Designing a minibinder against phosphoribosylanthranilate isomerase

A phenylalanine carried on a loop is the landmark of this binding site on phosphoribosylanthranilate isomerase from a Saprospiraceae bacterium. Around it lie a loop tryptophan, a strand arginine and several acidic side chains. All structures and binding outcomes described here come from computation, and none has been measured.

Target sequence: MPAIKIKINKVNNLTDARYFAAMGADYLGFCCNLETERYCSPTRIKEITDWVEGPQFVLELDGWQSLEEIDTLLDFNLGQALHFGAFATYEDQFSLPVFKDIIFENMEQTNISNIDFPVVRSEKNYDSFTENEIDRLKQWISGKNVFLDIPVDGEMLRKMIETLPVYGLILRGGEEEKTGLKSFENLDAIFDILHEYNAE

Starting binder sequence: MSNETIAKIADILIEKLEKAAKDNDEAKEGLEVLRKNYPLFLSSSGYEYREEFKRFVKKMMKLFDDDDEEDKKELEKLLDE

A model of the two together, with the target as the first chain:
């Protein structure tokens, strides 16, 4: 079975970045959206990435920026991929690999032909999915390089990877005050499961 | 932000983006994004979708004509609600 790829969203400090790299994350994402809590300036991204080896670095943009602003950001040479939010309206104009958020509720109607790594995103946790929703998800992701951005704890993660052909998983770098999925203790359990699965 | 406020914002966006879409492909794409996701914005309990919606609205306002300044001011007011 292929190893599940691991991408960490919204990394904003060196301690977290080193933790995730040590745990085998394939991608570390840095939020480049001004006026957001987890914003990470190009200077701060460089301060972090100079001390981290292993993962590829991803610049995360929700689609707010102009093309000129994105070009300016890219001139810093800080990332090896881009991650666009669900509402980004860009054409396929970049040579870097592209992650893009796809809202679960309308994923079947979304054109993904220009997206390297579709990211199916849901605010509800995996246990909240109905059997019909799980069947829809299974059918849609099969044979695609899809990352799942669905809230899970360790028990939900086991169910999910046993049921779905998961290519990649999104985890968040320290999201506070959400649904009890915020501590490194929960992340340790998640990584234990992923390492067990990936060792097979 | 209430569902009534989201509906008011969507009404203004549809009108102004339809005007701009006649010769602006980004406005056409914005309309498609809005129409496809509008029911989700009304049903979403998630804070993150609403913040992305606000940023989307701000981006779309940049595509309005200069003559639409009063509508831009109204949208800015609604976004603060």
């Amino acid at each position: 079975m292929p190893a599940i790829k691991i991408k960490i969203n919204k990394v904003n400090n060196l301690t977290d970045a080193r933790y995730f790299a040590a745990m085998g994350a394939d991608y570390l994402g840095f939020c480049c959206n001004l006026e957001t809590e987890r914003y990470c300036s190009p200077t701060r991204i460089k301060e972090i990435t100079d001390w981290v080896e292993g993962p590829q670095f991803v610049l995360e943009l929700d689609g707010w920026q102009s093309l000129e602003e994105i070009d300016t950001l890219l001139d810093f040479n800080l990332g090896q991929a881009l991650h666009f939010g669900a509402f980004a309206t860009y054409e396929d104009q970049f040579s870097l690999p592209v992650f893009k958020d796809i809202i679960f509720e309308n994923m079947e109607q979304t054109n993904i032909s220009n997206i390297d790594f579709p990211v199916v995103r849901s605010e509800k946790n995996y246990d909240s999915f109905t059997e019909n929703e799980i069947d829809r998800l299974k059918q849609w992701i099969s044979g695609k390089n899809v990352f799942l951005d669905i809230p899970v704890d360790g028990e939900m993660l086991r169910k999910m990877i046993e049921t779905l052909p998961v290519y990649g998983l999104i985890l968040r770098g320290g999201e506070e005050e959400k649904t009890g999925l915020k501590s490194f203790e929960n992340l340790d359990a998640i990584f234990d499961i992923l390492h067990e699965y990936n060792a097979e | 932000m209430s569902n009534e406020t989201i509906a008011k914002i969507a009404d203004i966006l549809i009108e102004k983006l339809e005007k701009a879409a006649k010769d602006n492909d980004e406005a056409k794409e914005g309309l498609e994004v809005l129409r496809k996701n509008y029911p989700l914005f009304l049903s979403s309990s998630g804070y993150e979708y609403r913040e992305e919606f606000k940023r989307f609205v701000k981006k779309m306002m940049k595509l309005f004509d200069d003559d639409d300044e009063e509508d831009k001011k109204e949208l800015e007011k609604l976004l603060d609600e």

The binder is a helical protein of 81 residues that faces the target with its second and third helices. At the start, binder V33, N37, F41 and E52 surround target F87, and binder K59 rests on target W64. Each mutant is made from, and compared with, the best design up to that point, called the working design. All edits are on the binder.

The mutant N37Q+K59I is computed to be neutral and is set aside. On helix 2, glutamine meets target F87 as asparagine did, and on helix 3, isoleucine takes over the lysine's contact with target W64. Elsewhere, binder F53 reaches target F87 while binder E48 loses its salt bridge to target R172, so gains and losses may cancel.

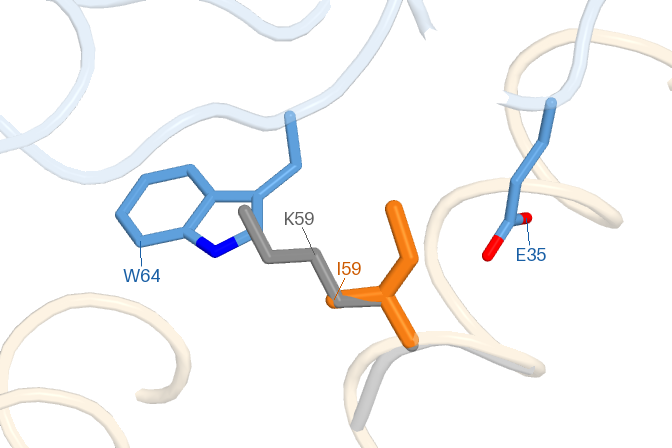
K59I near target E35 and W64, with the old binder overlaid on the new pose, the old side chain gray, the new one orange and target residues blue. Throughout, dashed lines are the polar contacts of just the one model drawn; the text goes by what most predictions agree on, which may be fewer bonds.

E26K is computed to be favorable and becomes the working design. The glutamate on helix 2 has no lasting contact with the target, whereas the lysine lies against target S66. Binder E29 also engages target S66 and L67, although binder R55 loses its salt bridge to target D62. A positive charge plausibly suits a patch that includes target E68 and E69.

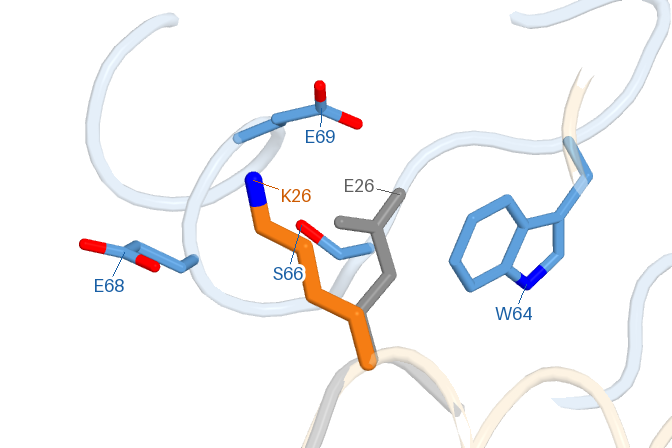
E26K with target W64, S66, E68 and E69, the old binder overlaid on the new pose.

Together, N37H+F56V are computed to be strongly favorable, and both carry forward. Histidine stays on target F87, extends to target T89, and hydrogen bonds to the backbone of target A88 instead of F87. On helix 3, phenylalanine touches only target W64, while valine fits against target G63, W64 and F87. The smaller side chain may let the helix settle closer, but neither edit is tested alone.

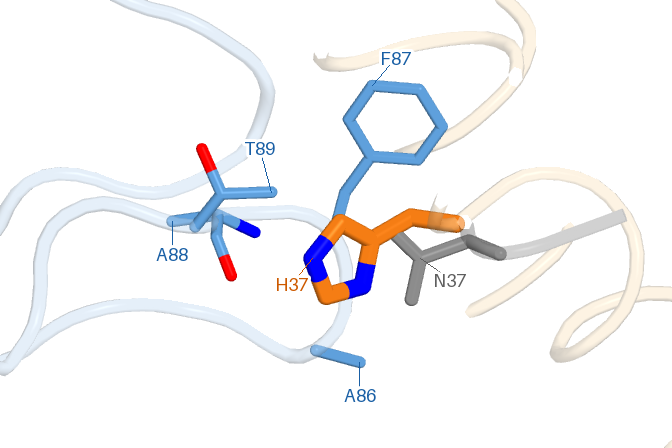
N37H beside target A86, F87, A88 and T89.

The combination V33N+H37N+Y49T+K59E is computed to be favorable and is adopted whole. Binder N33 keeps contact with target W64 and exchanges valine's nonpolar contacts with target F87 and T89 for hydrogen bonds to their backbone. The restored N37 bonds to target T89 and the backbone of target F87.

On helix 3, T49 gives up the tyrosine's packing against target I103 and R121, touches target F87, and hydrogen bonds to target R121 and E123. Binder E59 stays on target W64, but replaces a salt bridge to target E69 with like charges near target E35 and E69. The new hydrogen bonds may outweigh that repulsion, though the individual contributions cannot be separated.

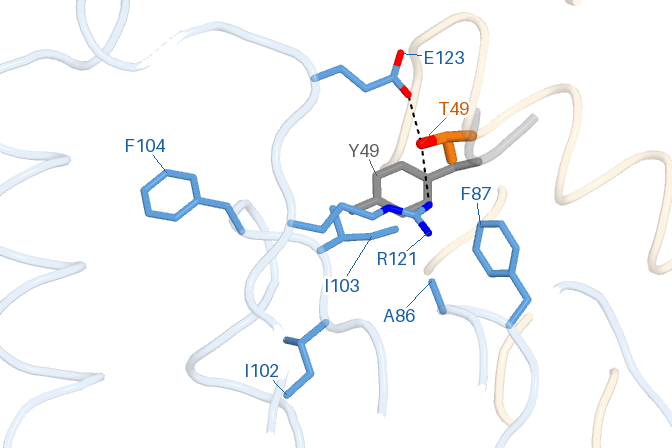
Y49T among target F87, I103, R121 and E123.

K26H+K36R+F41Y+E52H is computed to be strongly unfavorable and is dropped. The salt bridges from binder K26, K36 and E52 to target E68, E91 and R121, respectively, all disappear. Binder H26 turns to target W64, R36 bonds to the backbone of target T89, and H52 to that of target D62, while Y41 remains on target F87. Lost charge pairing is a likely cause.

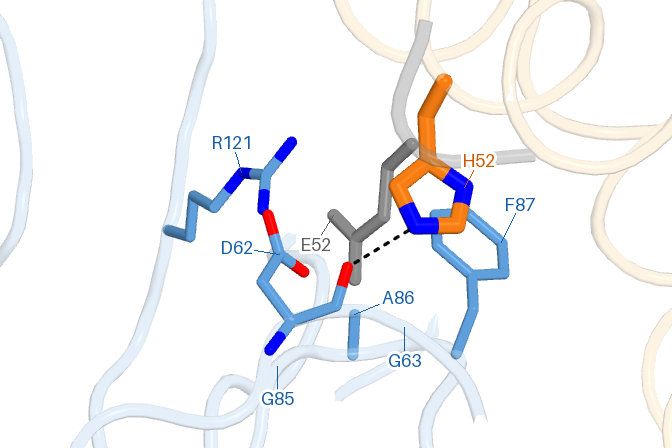
E52H with target D62, A86, F87 and R121.

For L63I, the computed effect is strongly unfavorable, so leucine stays. Leucine on helix 3 leans against target W64, and isoleucine has no stable contact there. Binder E29 also loses hold of that tryptophan. The two isomers are similarly hydrophobic, which suggests that shape matters: isoleucine branches nearer the backbone and may not reach the ring.

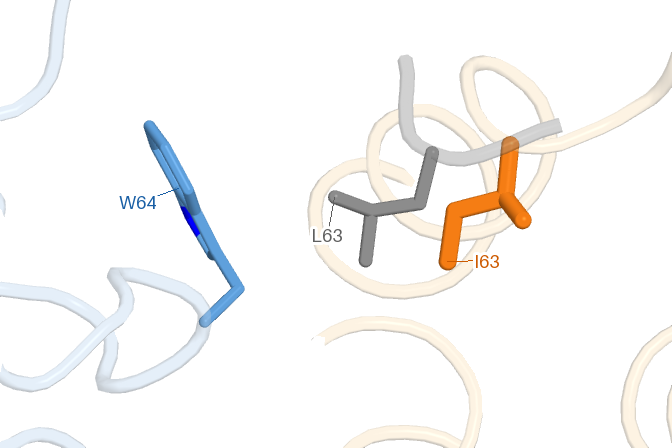
L63I next to target W64.

G30A is computed to make little difference and is not kept. Glycine on helix 2 only grazes target W64, and alanine's methyl group makes fuller contact. There seems to be room for a methyl here, but little to gain from it.

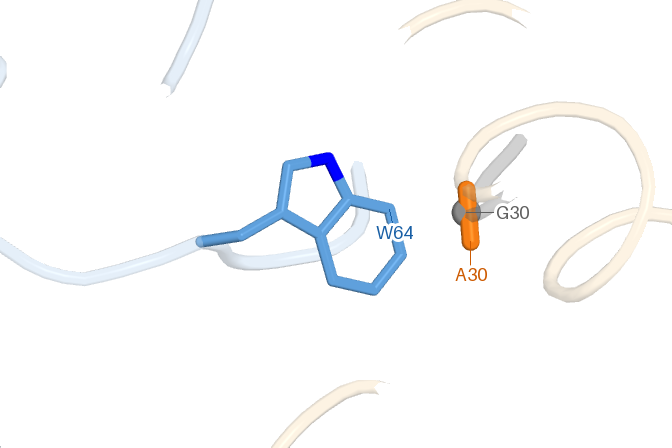
G30A next to target W64.

The computed outcome of S44A is also neutral, leaving the working design unchanged. This serine, in the loop between helices 2 and 3, brushes target I103, while alanine makes no persistent contact. The hydroxyl probably contributes little to the interface.

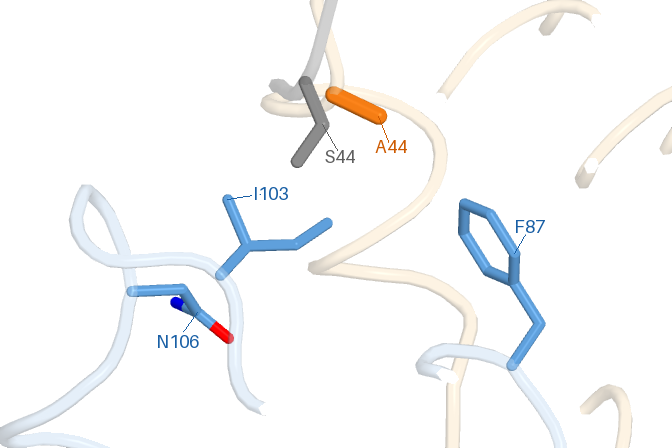
S44A with target F87, I103 and N106.

K26I+E29V+F53Y+K58E is computed to be unfavorable by a wide margin and is discarded. Binder I26 and V29 both leave the target, giving up the salt bridge to target E68, the bond to the backbone of target L67, and packing around target W64 and S66. On helix 3, Y53 scarcely reaches target F87, which phenylalanine packs against, and E58 loses a marginal contact with target E35. The binder shifts position, perhaps because helix 2 has lost its polar anchors.

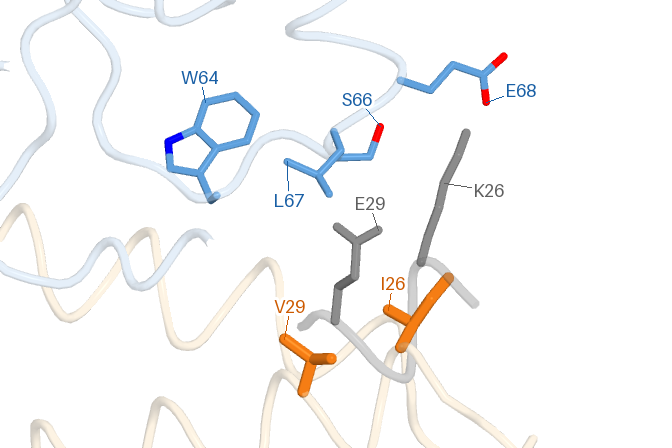
E29V and K26I with target W64, S66, L67 and E68.

With F41M+D65N the computed outcome is essentially unchanged, and the mutant is not adopted. Methionine lies against target F87 as phenylalanine does, suggesting that binder position 41 does not need an aromatic ring. Binder position 65, in a loop, has no regular target contact with either side chain.

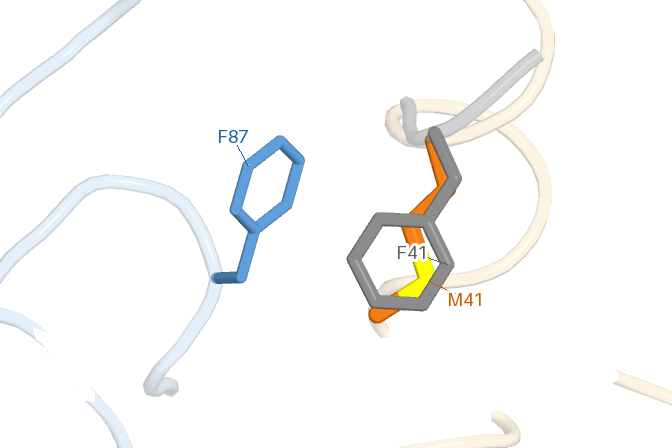
F41M against target F87.

E52D+E59K is computed to be strongly unfavorable and goes no further. Aspartate retains the salt bridge to target R121 and the contact with target F87, but loses the hydrogen bond to the backbone of target A86. Binder K59 stays on target W64 without the glutamate's charge conflicts, while binder K26 detaches from target S66 and E68. Side-chain length may therefore matter at position 52, although the paired edit leaves this uncertain.

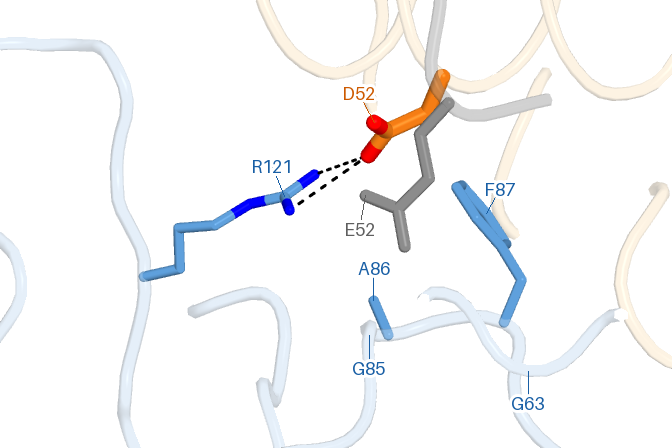
E52D with target G85, A86, F87 and R121.

The mutant K26L+E52R+K58E+E59K is likewise computed to be strongly unfavorable and is rejected. Binder R52 pairs with target D62 but brings positive charge close to target K10, R121 and R172. Binder L26 touches target S66 yet cannot pair with target E68, and E58 makes no lasting contact. Binder K59 regains its salt bridge to target E69, apparently too little to offset the rest.

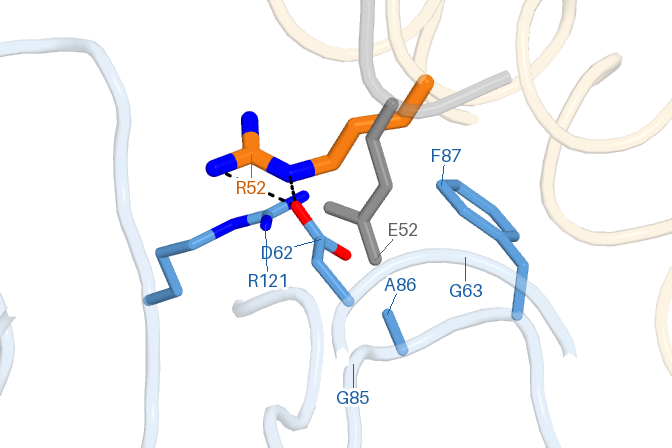
E52R with target D62, F87 and R121.

I6V+F41M+M61I is computed to be favorable and becomes the working design. Methionine again replaces phenylalanine against target F87, while binder positions 6 on helix 1 and 61 on helix 3 have no stable target contact before or after. The contacts do not explain the gain. Since F41M also appears in a neutral mutant, altered packing within the binder is one possibility.

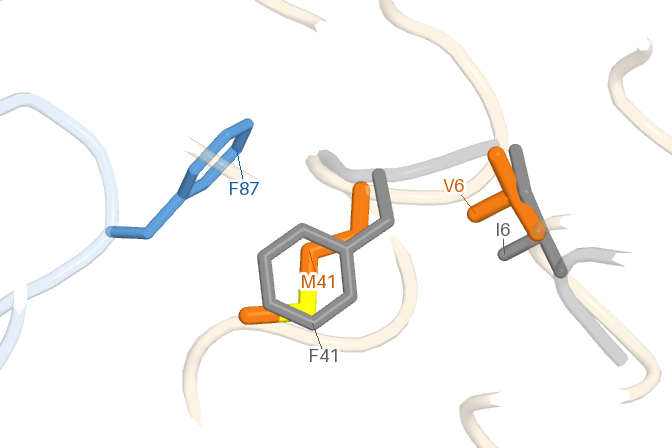
F41M and I6V, shown with target F87.

Computation rates M41V+S45E as unfavorable, and neither edit is retained. Valine still meets target F87, and binder loop position 45 only skims target E123 as either serine or glutamate. Binder E52 loses contact with target G85. Valine's weaker preference for helices, or an extra acid near target E123, could be responsible.

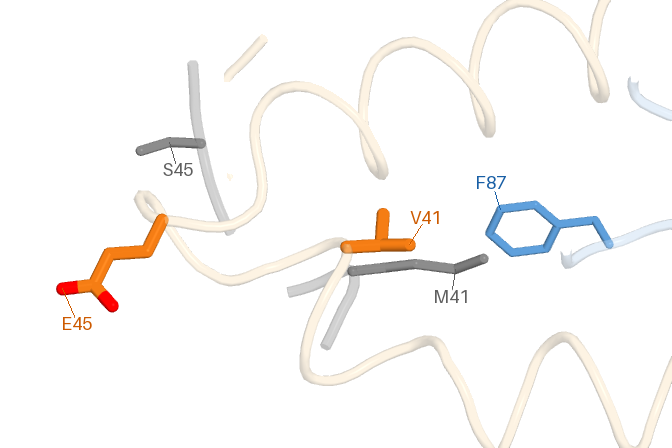
M41V and S45E with target F87, the old binder overlaid on the new pose.

K26H+S45Y+M60W is computed to be highly unfavorable and is left behind. Histidine again trades the salt bridge with target E68 for contact with target W64. Binder Y45 reaches target F87, and W60 on helix 3 lies on target W64 as methionine did. The binder moves, and its E29 leaves target W64 and S66 for T89. Added bulk and the lost charge pair may both encourage this shift.

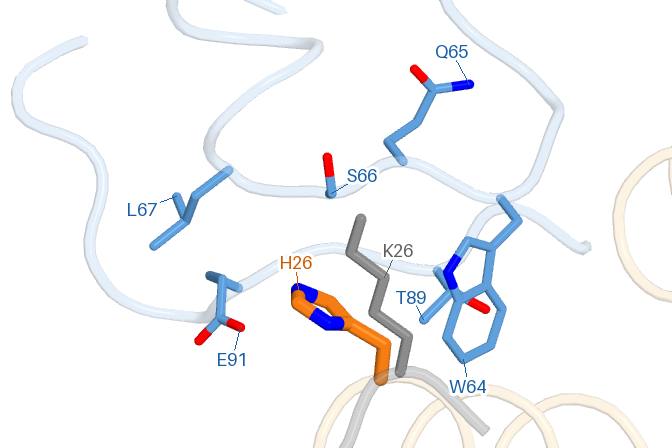
K26H with target W64, S66, L67 and T89, the old binder overlaid on the new pose.

On its own, E52K is computed to be strongly unfavorable, so glutamate stays. Lysine still touches target F87 and forms a salt bridge with target D62. However, it loses the bond to the backbone of target A86 and faces target R121 with a like charge. Together with the earlier mutants at this position, this suggests that the site prefers both the charge and the reach of glutamate.

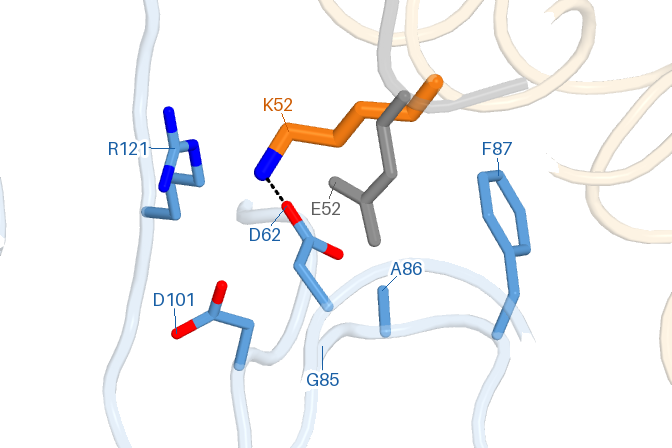
E52K among target D62, A86, F87, D101 and R121.

Y38R is computed to be neutral and is not carried forward. Neither side chain at this helix 2 position makes sustained contact with the target, which probably explains why such a large chemical change is tolerated.

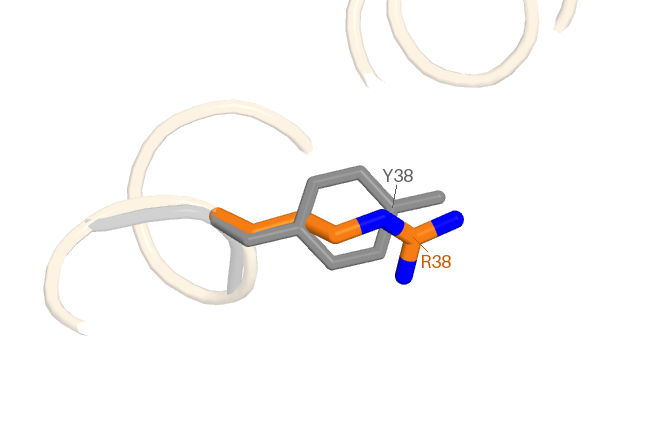
Y38R, with no target residue close enough to be drawn.

The best design overall is the working design left by I6V+F41M+M61I. It differs from the start by I6V+E26K+V33N+F41M+Y49T+F56V+K59E+M61I, a set computed to be strongly favorable, and its interface is predicted with confidence.

Final binder sequence: MSNETVAKIADILIEKLEKAAKDNDKAKEGLENLRKNYPLMLSSSGYETREEFKRVVKEMIKLFDDDDEEDKKELEKLLDE

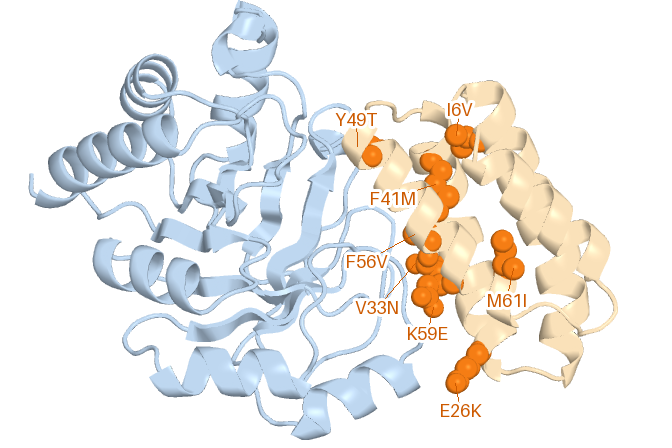
The final complex, with the target pale blue, the binder pale orange and side chains that differ from the start as orange spheres.

The predictions favor a binder that encloses both of the target's aromatic landmarks. Target F87 is surrounded by binder L40, M41, F53 and V56, along with N37, T49 and E52. Target W64 is covered by a group that includes binder V56, M60 and L63. Shape appears to matter among these hydrophobic side chains: leucine is clearly preferred to isoleucine at 63, and the compact valine at 56 arrives as part of a large gain.

Around that core, the predictions favor well-matched polar groups. Binder position 52 wants glutamate, which reaches target R121 and the backbone of target A86, and position 26 wants lysine near target E68. Binder E29, N33 and N37 hydrogen bond to the target backbone, T49 bonds to target R121 and E123, and K36 pairs with target E91, although none of these is tested alone.

The changes to avoid, by the same predictions, are a positive charge at binder position 52 and isoleucine at 63. Mutants that shorten E52, replace K26 or E29 with uncharged residues, or add bulky rings at 45 and 60 also fare poorly, though always with other edits present. Binder positions 30, 38 and 44 tolerate the substitutions tried but offer no clear predicted gain.